User: The target is the small ribosomal subunit protein uS7m from seed plants, and the binder is a 94-residue minibinder. What is the site like?

Target: MGDFDGEQKELIKKLVNFRMIDGKRTRVRAIVYKTFHRLARTERDVIKLMVDAVDNIKPICEVVKVGVAGTIYDVPGIVARDRQQTLAIRWILGAAFKRRISYRISLEKCSFAEILDAYRKRGISRKRRENLHGLASTNRSFAHFRWW

Starting binder: NSAEEELEDYIMAIHILLALYMAAAEKDPEKAKLPEEVFDVIYEANIKILEKMKEGEPKKAIEEAEKVIEVLAKLVNDEISYEEFKEEVEKIVQ

Structure prediction before any mutation:
């Protein structure tokens, strides 16, 4: 952990603690934590690849649904930095799972590509990021409905 | 549901550990061998675990997911071989 900058250390902490709150699931959290710490000391390049892949996928903006006069609009907004990391992690890991299900015939092609594609700024997660930014841009005229 | 949320957290932990193994295979193929086979073992296990949740056995699904997390972590930490990993996971999710 000593060779990573502050933002990278924050990302590693989020990966370790992802969705594991209130002391629940303590055994599972400990297993993931110990694994990350061991790799950070002995296989630093592995952790760096993960961090870089997430950084390449983080979205800047998203849309939220807002009801106005009985109509629901997709209203664009800036994504908080903490949520940017959470969304990217969810997309990369979820994309790998969906890719296997969607392409049952070609299992070998699914197994490595998503993490490496994210690292190389391409693939399903990168397309999702670009689509979300495009949707936010298209709905820019609705931004004034976001009062928070 | 609480049980569904707990299983989702455990499945996410499995995905995080799997992603670490895939990254390890990219950086050091001699230590992280057979990454495609590891991927397949885990995804078949996840499918079987999710089926138990749908069949009304949420406690069993959560127990199996936790055990898979333990075995996968041992593989990521180079504590067991692929063959040992495959056998243990398949025993867990029968």
């Amino acid at each position: 952990m000593g060779d990573f900058d502050g933002e990278q250390k924050e990302l590693i902490k989020k990966l370790v603690n992802f969705r594991m709150i209130d002391g629940k699931r303590t055994r599972v959290r400990a297993i993931v934590y110990k694994t990350f710490h061991r790799l950070a000391r002995t296989e630093r390049d592995v952790i760096k690849l993960m961090v870089d892949a997430v950084d390449n996928i983080k979205p800047i903006c998203e849309v939220v649904k807002v009801g106005v006069a009985g109509t629901i609009y997709d209203v664009p907004g800036i994504v908080a930095r903490d949520r940017q990391q959470t969304l990217a992690i969810r997309w990369i890991l979820g994309a790998a799972f969906k890719r296997r299900i969607s392409y049952r015939i070609s299992l070998e092609k699914c197994s490595f590509a998503e993490i490496l594609d994210a690292y190389r700024k391409r693939g399903i997660s990168r397309k999702r990021r670009e689509n979300l930014h495009g949707l936010a841009s298209t709905n820019r005229s609705f931004a004034h409905f976001r009062w928070w | 549901n609480s049980a569904e949320e707990e299983l989702e957290d455990y499945i996410m932990a499995i995905h995080i550990l799997l992603a670490l193994y895939m990254a390890a295979a990219e950086k050091d193929p001699e230590k992280a061998k057979l990454p495609e086979e590891v991927f397949d073992v885990i995804y078949e296990a996840n499918i079987k675990i999710l089926e138990k949740m749908k069949e009304g056995e949420p406690k069993k699904a959560i127990e199996e997911a936790e055990k898979v997390i333990e075995v996968l972590a041992k593989l990521v930490n180079d504590e067991i071989s692929y063959e040992e990993f495959k056998e243990e996971v398949e025993k867990i999710v029968q």

Model: It is a largely helical, hydrophobic surface with a charged rim. Binder helix 1 lays M12, I16, L17 and L20 against target residues including F18, V32, F36 and L39. Binder E8 and D9 form salt bridges with target R19 and R25, while E66 and E70 on binder helix 3 pair with target R27. All structures and binding outcomes here are computed, not measured.

User: How does D9->L + H15->D in the binder change binding?

Model: It erodes predicted binding. Leucine cannot keep binder D9's salt bridge to target R25, while binder H15 has no steady partner to lose. The variant cannot be placed confidently, and neither mutation can be blamed alone. The start remains the running best.

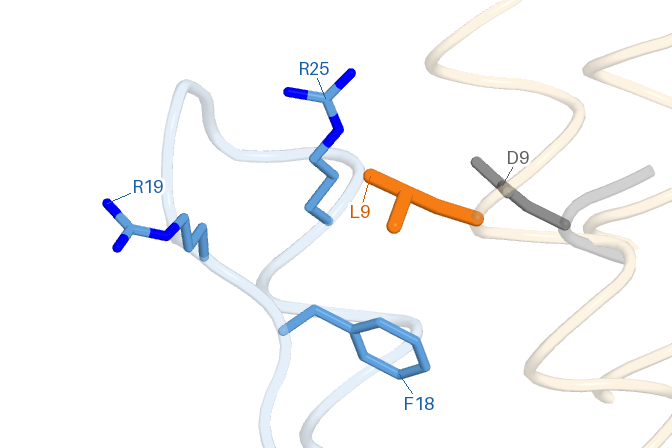
Binder D9->L near target F18, R19 and R25, with the old side chain gray, the new one orange and target residues blue. The close-ups each come from a single predicted structure, whose polar contacts are dashed; the text goes by what most predictions agree on, which may be fewer bonds.

User: Will the target be bound less tightly after E8->Y + P35->F?

Model: Yes, less tightly, by prediction. Tyrosine removes the charge that pairs binder E8 with target R19; P35, in binder helix 2, has no consistent target contact. The lost bridge may matter, but the mutations come together and yield no reliable pose.

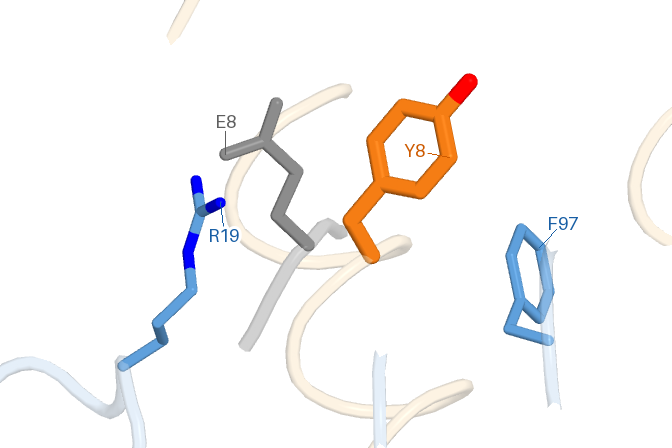
Binder E8->Y with target R19 and F97.

User: Up, down or flat: how does E66->D + A73->I + N77->R affect binding?

Model: Down, as modelled, with no trustworthy placement. In the starting binder's helix 3, E66 pairs with target R27, A73 grazes target I31 and T35, and N77 hydrogen-bonds to target R38. A shorter acid, added bulk or arginine facing arginine could each be responsible.

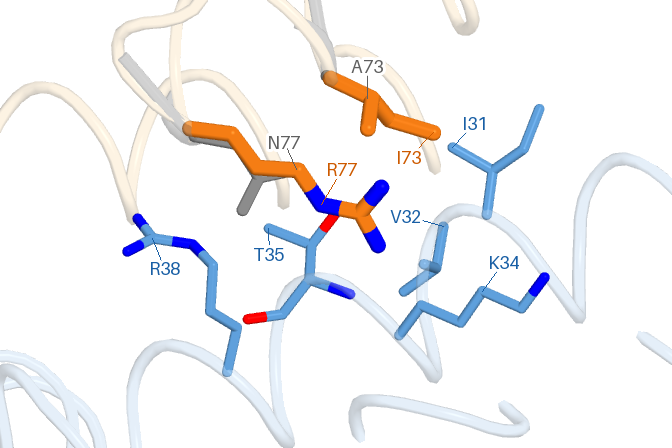
Binder N77->R and A73->I, laid onto the earlier pose, with target I31, T35 and R38.

User: Any binding penalty from H15->K?

Model: Yes, a predicted penalty. Binder H15, on helix 1, has no steady target contact, and the lysine variant's pose is uncertain, so contacts do not explain the loss.

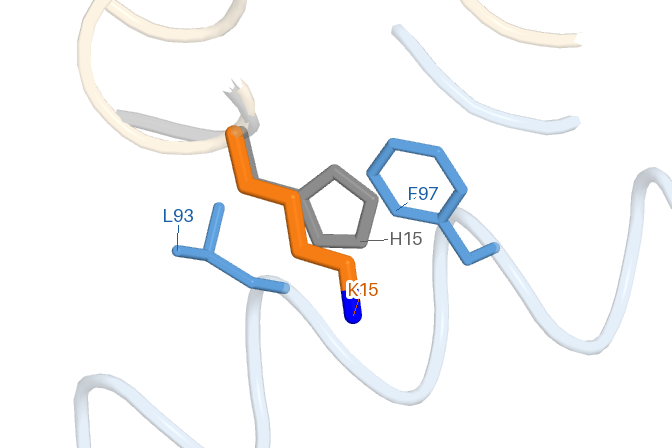
Binder H15->K with target L93 and F97.

User: How would you rate A24->L for binding?

Model: Beneficial, the predictions suggest. Late in binder helix 1, alanine only brushes target V46, whereas leucine rests against both V46 and E43. Binder D28 also gains contact with target E43. The larger side chain probably fills spare room, and this design becomes the running best.

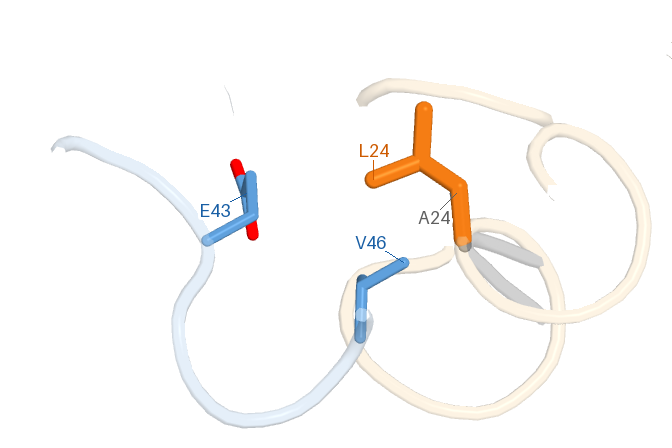
Binder A24->L with target E43 and V46, the old binder laid onto the new pose.

User: Briefly, what does E70->P do to binding?

Model: It leaves predicted binding about as is. This position on binder helix 3 trades a salt bridge with target R27 for contact with target I31. Proline often strains helices, but the new packing may offset the costs. The mutation is not carried forward.

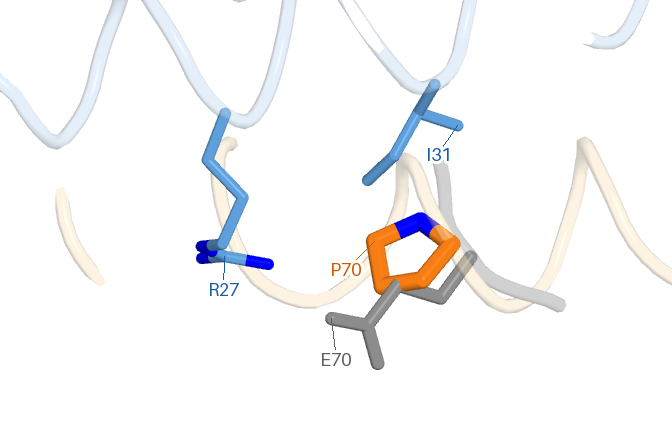
Binder E70->P with target R27 and I31.

User: Is the target held less tightly after H15->F + N46->T?

Model: Yes, the computed hold is weaker. Binder H15 skims target L107, while phenylalanine lies against target L93 and F97. However, the pose shifts and binder K27 loses its hydrogen bond to target Y119, which may outweigh that packing. Binder position 46 has no steady contact either way. Neither mutation is kept.

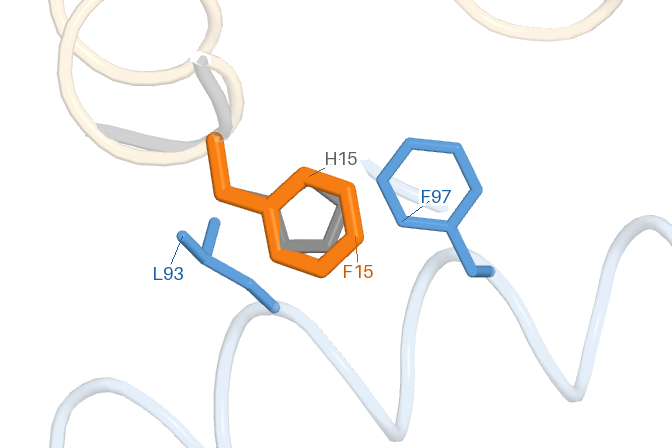
Binder H15->F with target L93 and F97, the old binder laid onto the new pose.

User: Does binding go up, down or stay flat with E5->Q?

Model: Roughly flat, as predicted. On binder helix 1, glutamate lightly touches target I21 and R25, and glutamine is just as marginal beside target R19 and R25. Binder F39 and Y43 gain contact with target L107, without evident benefit. The running best stands.

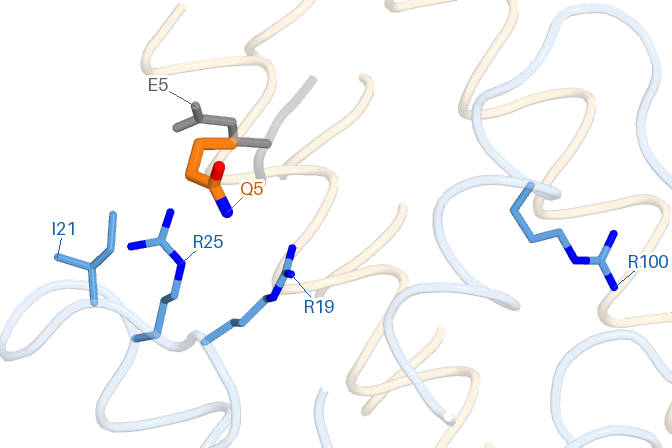
Binder E5->Q with target R19, I21, R25 and R100.

User: Does E6->R carry a binding penalty?

Model: Yes, one is expected. Binder E6 leans on target R25, but arginine finds no lasting partner, perhaps because like charges repel. The binder shifts, its D9 gaining a bridge to target R19 and its H15 meeting target F97, while its K27 loses the bond to target Y119. E6 stays.

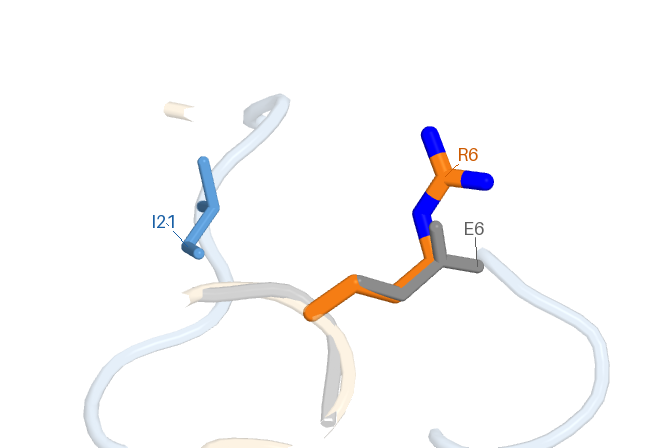
Binder E6->R with target I21, the old binder laid onto the new pose.

User: Rate E5->I as a change to binding.

Model: Very harmful, by prediction, and no dependable pose emerges. Binder E5's faint contacts with target I21 and R25 do not explain so large a drop. Since glutamine is tolerated, charge loss alone seems unlikely; a branched, hydrophobic side chain may suit this end of the helix poorly.

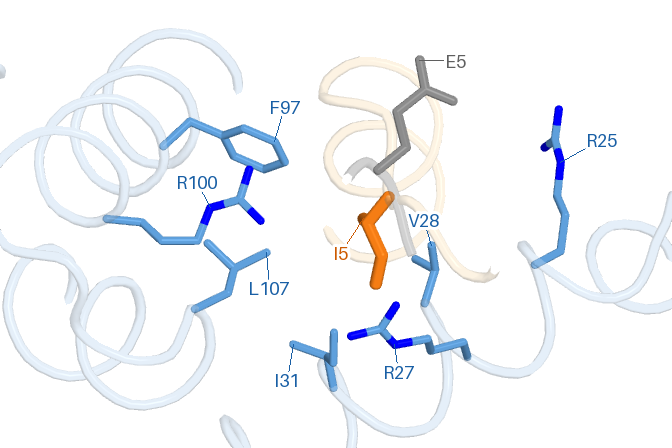
Binder E5->I with target residues including R25, R27, F97 and R100.

User: In short, how does H15->F alone change binding?

Model: It weakens modelled binding. Light contact with target L107 gives way to packing against target L93. Binder D9 gains a bridge to target R19 and binder E36 meets target F112, but again the pose moves and binder K27's bond to target Y119 disappears. Phenylalanine thus needs no help from N46->T to set the design back.

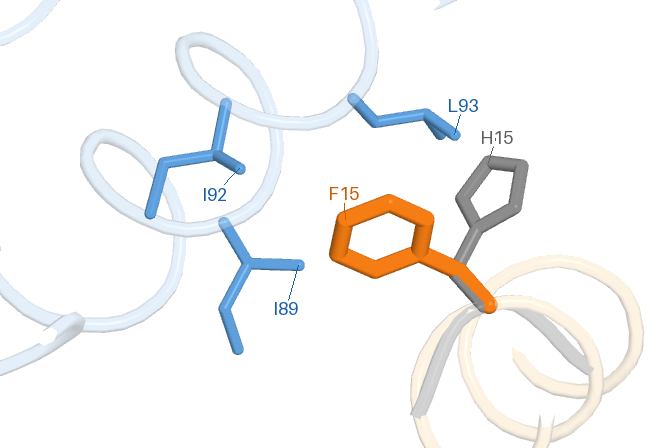
Binder H15->F with target I89, I92 and L93, the old binder laid onto the new pose.

User: Will binding be looser after L50->W?

Model: No, it is predicted to be tighter. On binder helix 2, leucine contacts target Y103, whereas tryptophan lies against target R100; binder D9 also gains a bridge to target R19. Aromatic rings stack well with arginine, which may contribute. This becomes the running best.

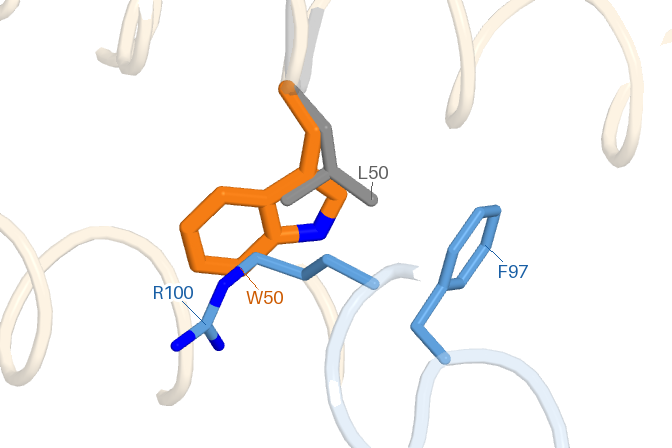
Binder L50->W with target F97 and R100, the old binder laid onto the new pose.

User: Up, down or flat for W50->I + I69->V?

Model: Up, as computed. Binder position 50 moves from target R100 to target I105, a plausible hydrophobic match. On binder helix 3, the smaller V69 keeps isoleucine's contacts with target V28 and I31. Neither mutation is isolated, and both enter the running best.

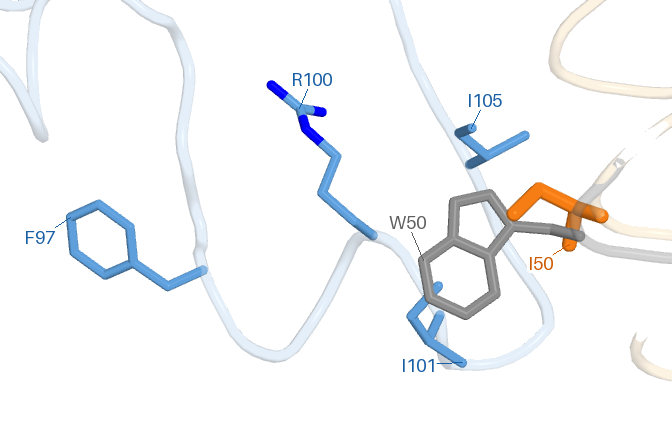
Binder W50->I with target F97, R100, I101 and I105.

User: Any cost to binding from I16->L + D40->Q + I50->W?

Model: None; it is a predicted bonus. Binder position 16 switches from target F36 and L93 to V32, and position 50 from target I105 to Y103, while position 40 still lacks a steady partner. Binder E4 gains a bridge to target R100, and binder M12 and A19 reach target R19 and F112, respectively. Binder A19 lets go of target M50 and I115, and binder A23 of target L49. The gain may reflect this broader repacking, and all three mutations join the running best.

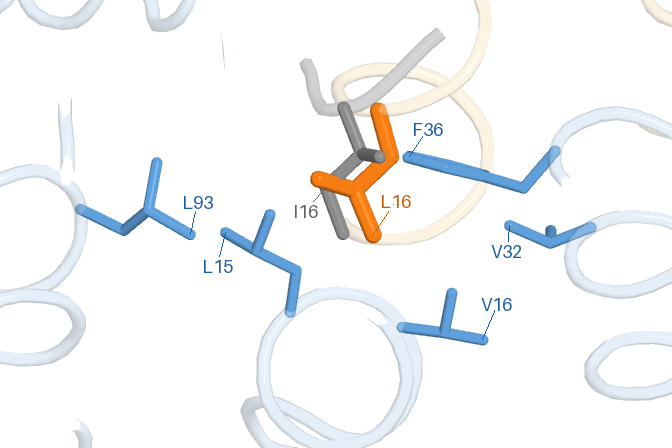
Binder I16->L with target L15, V16, V32, F36 and L93.

User: How does E6->L + A13->E + K54->L rate?

Model: Strongly harmful to predicted binding. Binder position 6 loses contact with target R25, as does binder D9. Binder A13 only grazes target M20, V28 and V32, whereas glutamate presses on both valines and bridges to target R29, which binder D9 now also pairs with. Binder L54 removes a positive charge near target R104 but makes little contact. Losing the grip on target R25 and putting an acid against hydrophobic residues are plausible causes, though neither is isolated.

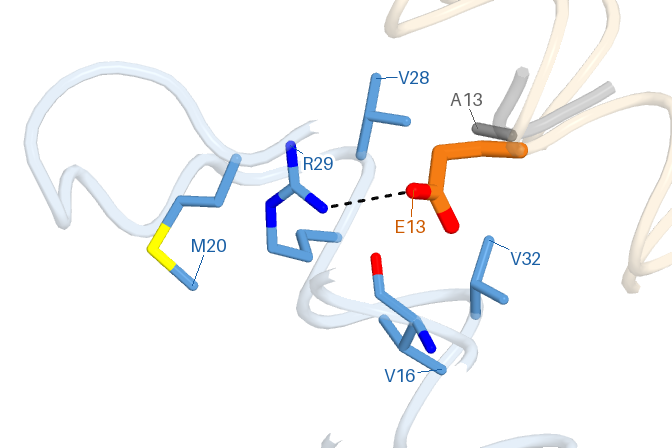
Binder A13->E with target V16, M20, V28, R29 and V32.

User: Which design is best overall?

Model: The one carrying I16->L + A24->L + D40->Q + L50->W + I69->V. It has a confidently modelled interface and is predicted to bind far better than the start.

Final binder: NSAEEELEDYIMAIHLLLALYMALAEKDPEKAKLPEEVFQVIYEANIKIWEKMKEGEPKKAIEEAEKVVEVLAKLVNDEISYEEFKEEVEKIVQ

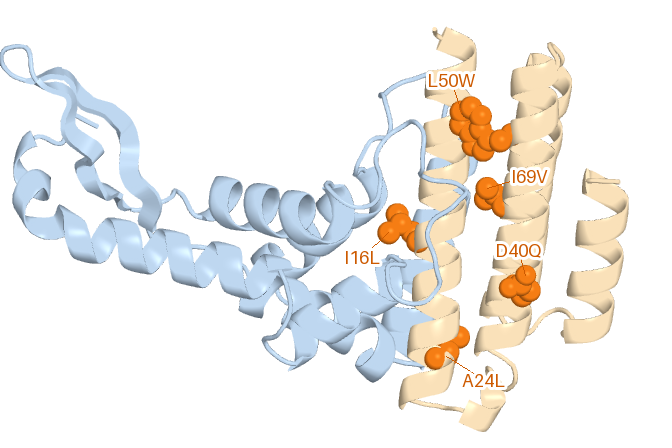
The final complex, target pale blue and binder pale orange, with side chains that differ from the start as orange spheres.

User: What does this target want from a binder?

Model: The predictions favor a hydrophobic face on binder helix 1, with M12, L16, L17, L20, M22 and L24 covering target F18, V32, F36, L39, V46 and F112. Binder F39, Y43 and W50 cover the target loop around Y103 to C110, and binder V69 meets target V28 and I31. Only L24 and W50 help as single mutations, and isoleucine at 50 also appears in an improved design.

Around that core, they favor acids at binder positions 4, 6, 8, 9 and 66, facing target R100, R25, R19 and R27, though binder E70's bridge seems dispensable. Binder position 5 does best with glutamate or glutamine, and position 15 with histidine. They disfavor isoleucine at 5, arginine at 6, and lysine or phenylalanine at 15. More tentatively, since these mutations come in combinations, they argue against removing the acids at 8 and 9 or adding one at 13.